# Side-chain preferences of a minibinder for a Streptomyces bL12 domain protein

A single tryptophan, flanked on its helix by a leucine and a lysine, marks the site considered here on a Streptomyces protein containing a large ribosomal subunit protein bL12 C-terminal domain. Variants of a 76-residue minibinder are compared at this site. All structures and effects on binding are computed with a model rather than measured.

Target sequence: MLQAICGLTEGSDTVSESFLLVCDDLPHTVVLTDAGPRAIEIVKLLHRRTGQSLWRCKSLISHLPATILENVPEEVATAMVAELHEAGADAHAEANQ

Starting binder sequence: SMRLFGVPLEYVEDDNGDIIALIDDPRILRAVFERYSESEIKRLALEAARSWGVRFEVRVDYDNGMLFIFFTRLPN

The two are predicted to dock like this:
Amino acid sequence: MLQAICGLTEGSDTVSESFLLVCDDLPHTVVLTDAGPRAIEIVKLLHRRTGQSLWRCKSLISHLPATILENVPEEVATAMVAELHEAGADAHAEANQ
Amino acid sequence: SMRLFGVPLEYVEDDNGDIIALIDDPRILRAVFERYSESEIKRLALEAARSWGVRFEVRVDYDNGMLFIFFTRLPN
């Protein structure tokens, strides 16, 4: 669940009292490692979720492993990985440090 | 319903009306490339797209045993 993030550590040098200490706001990256047996469906899915042209999305699946999302909330990354898995691809999410 | 080279094509259409088609059967690909160059495949795909009544830019991309044909909508 997204939590109210930020603004938070208040703006003094560390306004952290505003915490909401549970902040799952670390950005995540989704990496596609294998397109699987339904490549055309993966291209369509990538286009739908990233907004890139179909040909750019095909280029991504031709040069794996590829980063397909960067700097997204954990929930977005997890949902994307689940969609890719359901379509027969292999992918994972990494938290950015 | 989409056919090229005498075969039905696997294809998807996105929300913008752009289309990507795929041929990945090795026997069909061998027959196609015995008859047509990549530039001829692009031309044939353009001719097919024109018969559909909508203007498309066409791009052809073959790698990893998969022939992709991209139809990107152009303004009319």

The binder faces the target's helices with four strands. Strands 1 and 2 cover the target's Ile40, Val43, Lys44, His47 and Leu54, while strands 3 and 4 meet its Ala39, Leu54, Trp55, Lys58 and Ser62. Each step edits the best design so far and is compared with it.

## 1. Asp14Glu

Asp14Glu is predicted to weaken binding and is not kept. The aspartate, on binder strand 1, rests against the target's His47 and Leu54, whereas the glutamate variant cannot be placed reliably on the target. Since the charge is unchanged, the extra methylene may carry the carboxylate beyond the position where it fits.

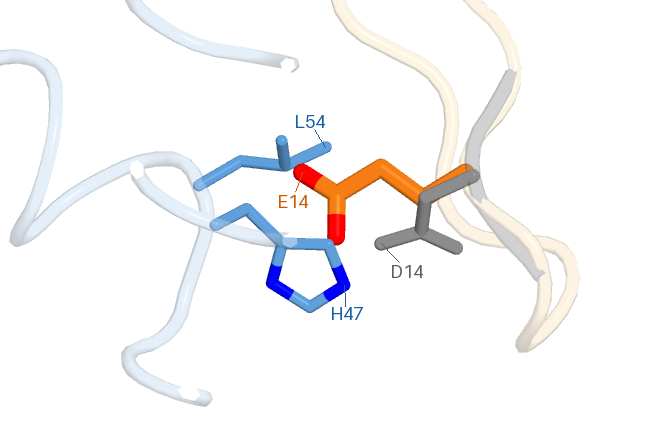
Asp14Glu overlaid on the earlier pose, with the old side chain in gray, the new one in orange and the target's His47 and Leu54 in blue. Each close-up shows one of several predicted models, with close polar atoms joined by dashes; the discussion ignores those that don't recur across predictions.

## 2. Asp18Trp

Asp18Trp comes out behind in the prediction. The aspartate on strand 2 only grazes the target's Leu54, and with tryptophan no dependable arrangement of the complex emerges. A large indole may be hard to accommodate at this margin, although the contacts do not establish a cause.

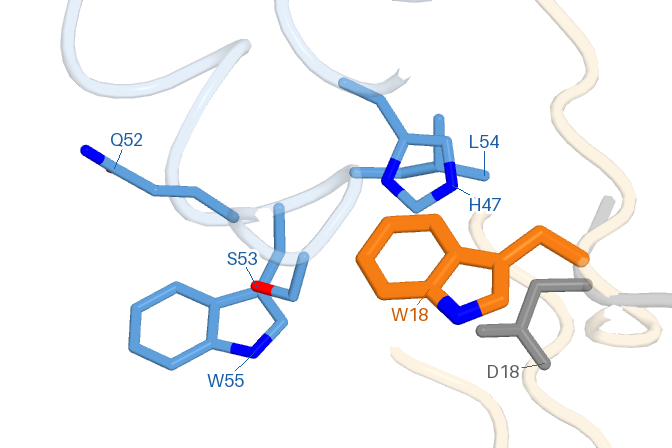
Asp18Trp superimposed on the earlier pose, near the target's His47, Gln52, Ser53, Leu54 and Trp55.

## 3. Ile19Gly, Leu22Arg, Asp61Ser and Phe70Asn

Together, Ile19Gly, Leu22Arg, Asp61Ser and Phe70Asn are predicted to impair binding severely. In the starting binder, Ile19 brushes the target's Leu54, Leu22 lies against its Ile40, Asp61 forms a salt bridge with its Lys58, and Phe70 covers its Leu54, Trp55 and Lys58. The variant has no well-defined placement. Lost nonpolar surface, a lost charge pair and a flexible glycine within a strand could all contribute, but their effects cannot be separated.

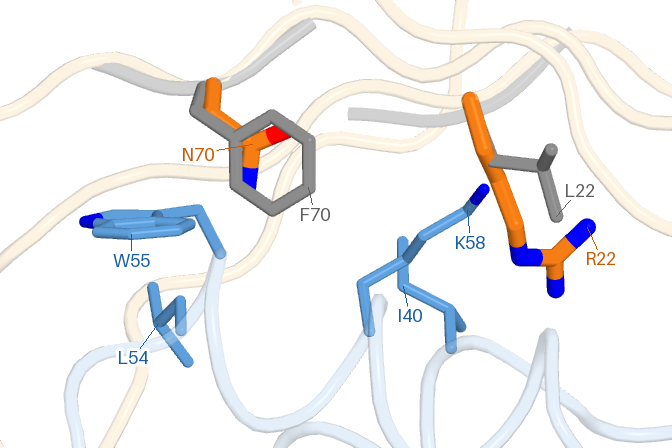
Phe70Asn and Leu22Arg overlaid on the earlier pose, with the target's Ile40, Leu54, Trp55 and Lys58.

## 4. Glu10Gly

Glu10Gly is predicted to diminish binding. The glutamate on strand 1 leans on the target's Ile40, presumably through its methylene groups, and the position of the glycine variant on the target is uncertain. Glycine offers no side chain for that contact and is a poor strand former, either of which could matter.

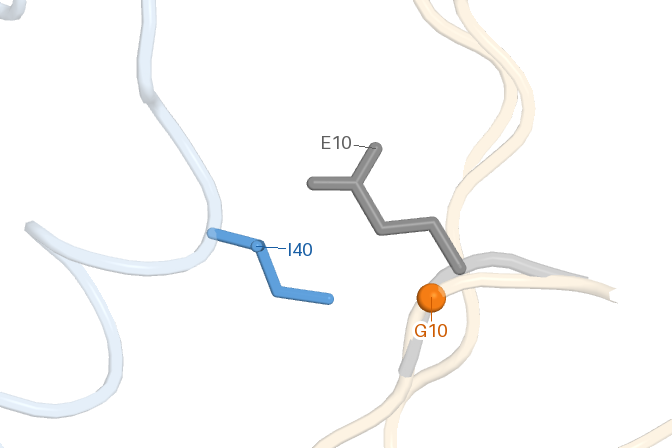
Glu10Gly beside the target's Ile40.

## 5. Ile20Gln

The edit Ile20Gln is predicted to be harmful. From strand 2, the isoleucine reaches a hydrophobic cluster made of the target's Ile40, Val43 and Leu54. With glutamine, the model settles on no convincing complex. A likely reason is that the amide would give up water without finding hydrogen-bond partners among these side chains.

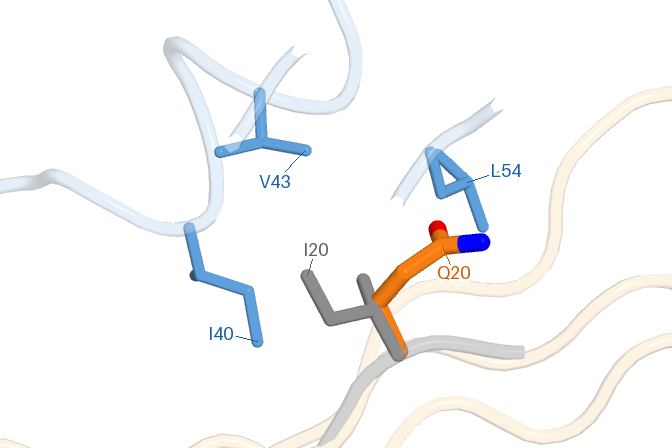
Ile20Gln laid over the earlier pose, with the target's Ile40, Val43 and Leu54.

## 6. Glu10Asp

Glu10Asp is predicted to be harmless but brings no gain, so the starting binder remains the best design so far. The shorter aspartate only skims the target's Ile40, on which glutamate rests. Read alongside step 4, this suggests that close contact here matters less than retaining an acidic group or avoiding a glycine in the strand.

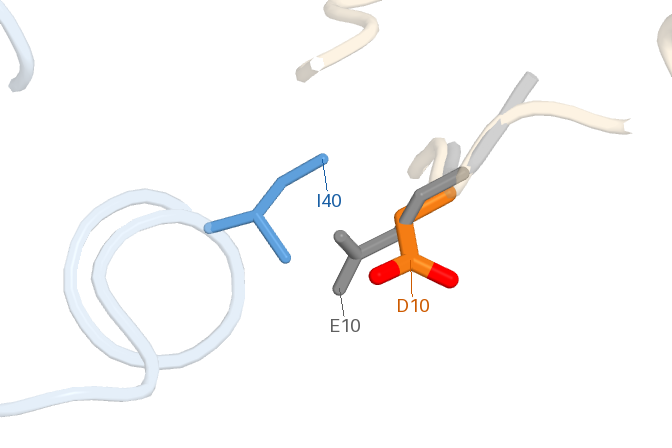
Glu10Asp next to the target's Ile40.

## 7. Glu13Leu, Asp18Gly, Ile20Thr and Asp61Ser

The combination of Glu13Leu, Asp18Gly, Ile20Thr and Asp61Ser comes out far behind in the prediction. Beforehand, the binder's Glu13 has no lasting contact and its Asp18 is peripheral, but Ile20 meets the target's hydrophobic cluster and Asp61 pairs with the target's Lys58. Afterwards, no trustworthy complex is available to inspect. A smaller, more polar residue at position 20 and the missing salt bridge are plausible causes, though neither is isolated.

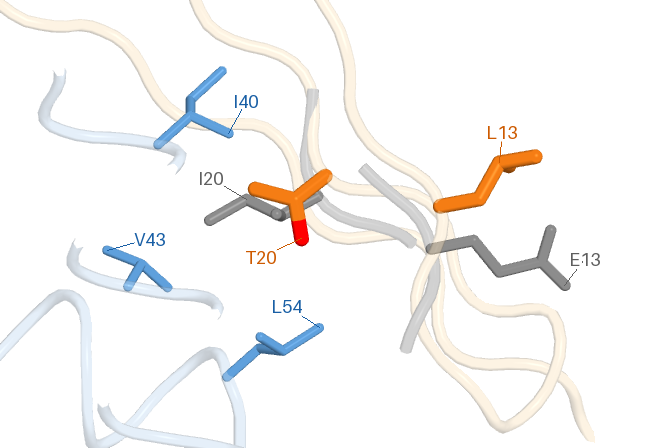
Ile20Thr and Glu13Leu, shown with the target's Ile40, Val43 and Leu54.

## 8. Phe68Trp

Phe68Trp is predicted to strengthen binding and gives a new best design so far. On strand 4, phenylalanine contacts only the target's Lys58. Tryptophan keeps that contact and extends to the target's Ala39, Ile40, Val43 and Ile61. The larger ring appears to fill a mostly nonpolar space between the two helical segments of the site, which the phenyl ring leaves open.

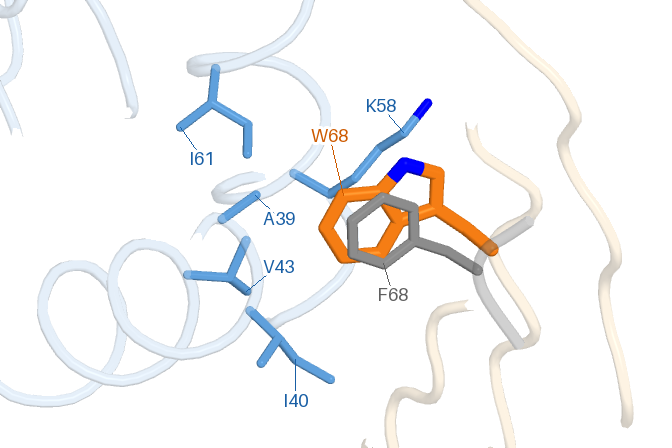
Phe68Trp among the target's Ala39, Ile40, Val43, Lys58 and Ile61.

## 9. Phe70Leu

Added to the Trp68 design, Phe70Leu is predicted to improve binding and is carried forward. The phenylalanine on strand 4 touches the target's Leu54, Trp55 and Lys58, of which leucine retains only Trp55. Elsewhere, the binder's Asp61 settles against the target's Lys58, its Asp14 loses a hydrogen bond to the target's His47, and its Ile20 parts from the target's Ile40. These changes, mostly losses, do not readily explain the gain. The smaller leucine may relieve crowding beside the binder's Trp68.

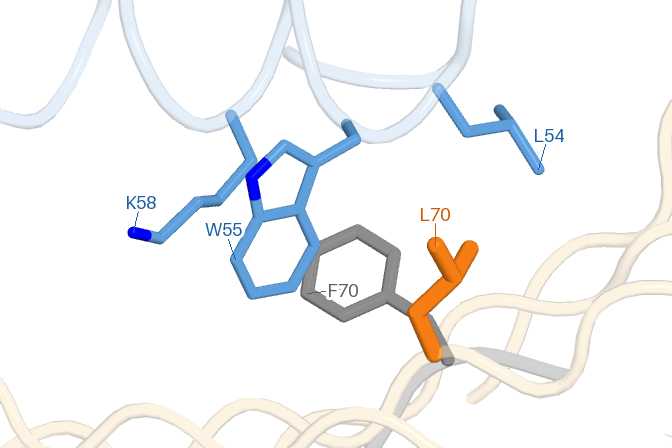
Phe70Leu with the target's Leu54, Trp55 and Lys58.

## 10. Val12Ile

Val12Ile leaves predicted binding essentially unchanged and is not adopted. Valine on strand 1 contacts the target's Ile40 and Lys44, and isoleucine also reaches its Val43 and Leu54. There seems to be room for the added carbon, but touching more residues does not by itself make a better design.

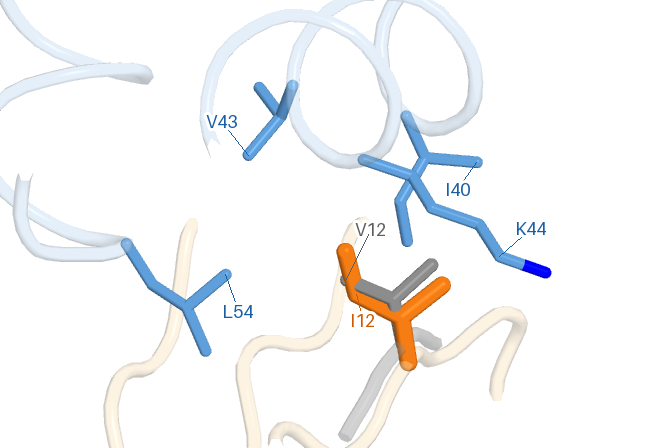
Val12Ile with the target's Ile40, Val43, Lys44 and Leu54.

## 11. Tyr11Ile

Tyr11Ile is predicted to weaken binding, so tyrosine stays. Both residues make only glancing contact with the target's Ile40, which leaves the result unexplained by the interface. Because side chains alternate along a strand, position 11 probably points away from the target, where the ring may support the binder's own fold.

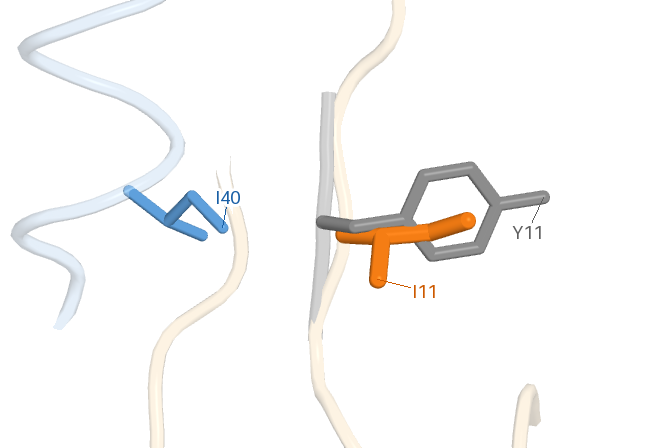
Tyr11Ile near the target's Ile40.

## 12. Arg35Lys

Arg35Lys comes out level in the prediction and is set aside. The position lies on helix 1 of the binder, and neither side chain maintains contact with the target. A neutral result is reasonable for an exchange that preserves positive charge outside the interface.

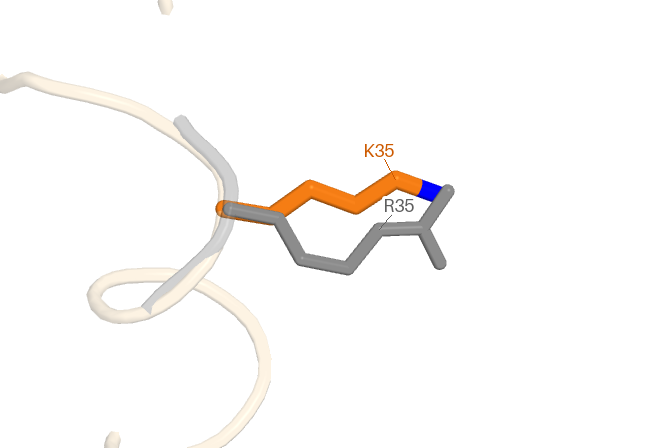
Arg35Lys, with no target residue near enough to be drawn.

## 13. Asp63Val

Asp63Val is predicted to boost binding and joins Trp68 and Leu70 in the best design so far. By this stage the aspartate on strand 3 hydrogen-bonds to the target's Ser62 but no longer has its original salt bridge to the target's Lys58. Valine instead sits against Ser62, and the binder's neighbouring Asn64 gains a hydrogen bond to that serine's backbone. The binder's Asp61 loses its close packing with Lys58 while keeping their salt bridge. Valine favors strand conformations and costs less to desolvate than a carboxylate, so it may help this edge of the sheet approach the target.

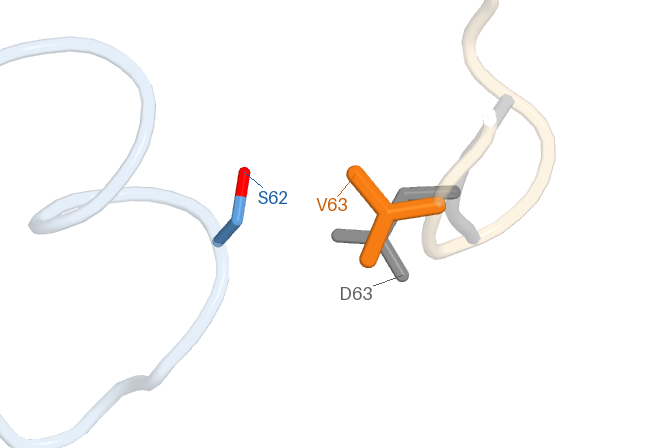
Asp63Val beside the target's Ser62.

## 14. Asp61Gln

Asp61Gln is predicted to impair binding and is dropped. Both side chains lie against the target's Trp55 from strand 3, but the salt bridge to the target's Lys58 becomes a hydrogen bond from a neutral amide. This suggests that the negative charge is valuable, although the greater length of glutamine may also play a part.

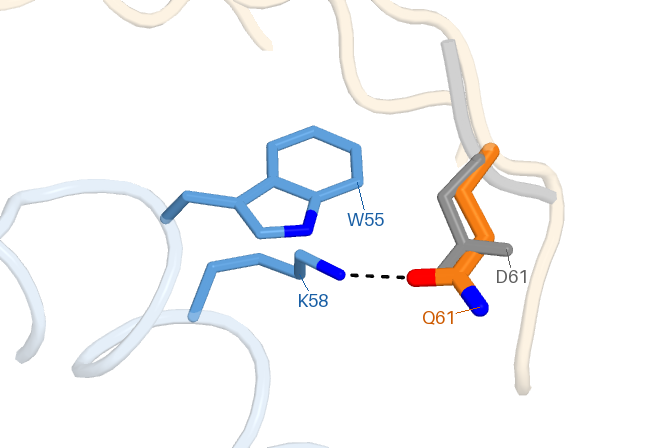
Asp61Gln with the target's Trp55 and Lys58.

## 15. Asp18Asn, Ile20Leu, Asp24Gln and Leu29Ala

The variant carrying Asp18Asn, Ile20Leu, Asp24Gln and Leu29Ala comes out ahead in the prediction, and all four edits are kept. The binder's Ile20 by now contacts the target's Leu54 and Lys58, and leucine adds the target's Val43 and Trp55. In a binder loop, Asp24 has no stable partner, whereas Gln24 hydrogen-bonds to the backbone of the target's Pro37 and rests on its Ala39.

Binder position 18 still only grazes the target's Leu54, and position 29 stays off the interface. Elsewhere, the binder's Val12 gains contact with Leu54, while its Met66 and Trp68 lose the target's Ala39 and Ile40, respectively. Leu20 and Gln24 offer the most visible explanations, but no single edit can be credited.

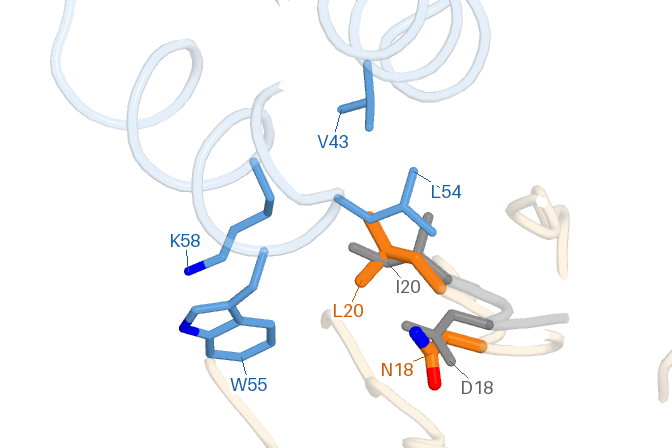
Ile20Leu and Asp18Asn, shown with the target's Val43, Leu54, Trp55 and Lys58.

## 16. Glu10Asp, Val54Arg, Val60Thr and Thr72Arg

As a group, the binder edits Glu10Asp, Val54Arg, Val60Thr and Thr72Arg are predicted to be neither helpful nor harmful, and they are not retained. Either acid at position 10 lies against the target's Ile40, and either residue at position 60 merely brushes its Trp55. Binder positions 54 and 72 have no persistent target contact before or after. The outcome is consistent with these unchanged contacts and with step 6.

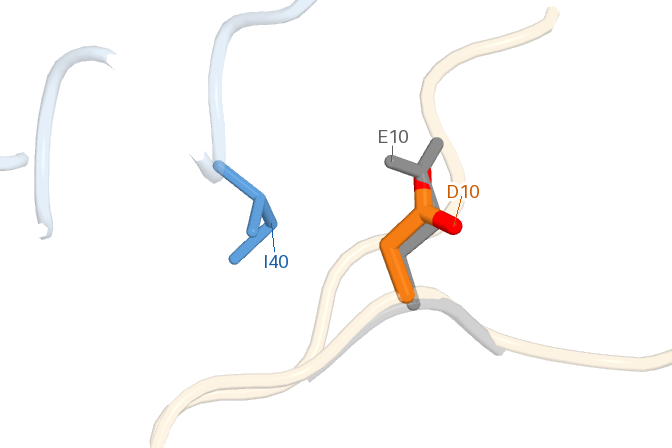
Glu10Asp alongside the target's Ile40.

## The final design and what the target favors

The best design overall is that of step 15, which comes out far ahead of the starting binder in the prediction. It carries Asp18Asn, Ile20Leu, Asp24Gln, Leu29Ala, Asp63Val, Phe68Trp and Phe70Leu.

Final binder sequence: SMRLFGVPLEYVEDDNGNILALIQDPRIARAVFERYSESEIKRLALEAARSWGVRFEVRVDYVNGMLWILFTRLPN

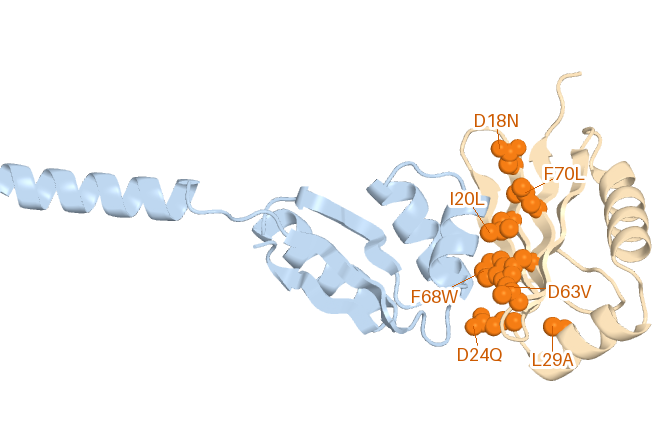
The whole final complex, with the target in pale blue, the binder in pale orange and side chains that differ from the start as orange spheres.

The predictions favor a sheet with a nonpolar center whose side chains are sized to their positions. Binder position 68 suits tryptophan, which spans the target's Ala39, Val43, Lys58 and Ile61, while position 70 then does better with leucine than phenylalanine against the target's Trp55. Position 20 suits an aliphatic residue facing the target's Val43 and Leu54. Leucine at 22 and valine or isoleucine at 12 cover the target's Ile40.

Around this center, the predictions favor aspartate at binder position 61 to pair with the target's Lys58, aspartate at 14 beside its His47, either acid at 10, and valine at 63 against its Ser62. The binder's Gln24 and Asn64 add hydrogen bonds to the target backbone. They disfavor glutamine at 20 or 61, glycine at 10, a longer acid at 14, tryptophan at 18 and isoleucine in place of the binder's Tyr11. The largest predicted losses come from combinations that remove both central hydrophobic side chains and the charge at position 61.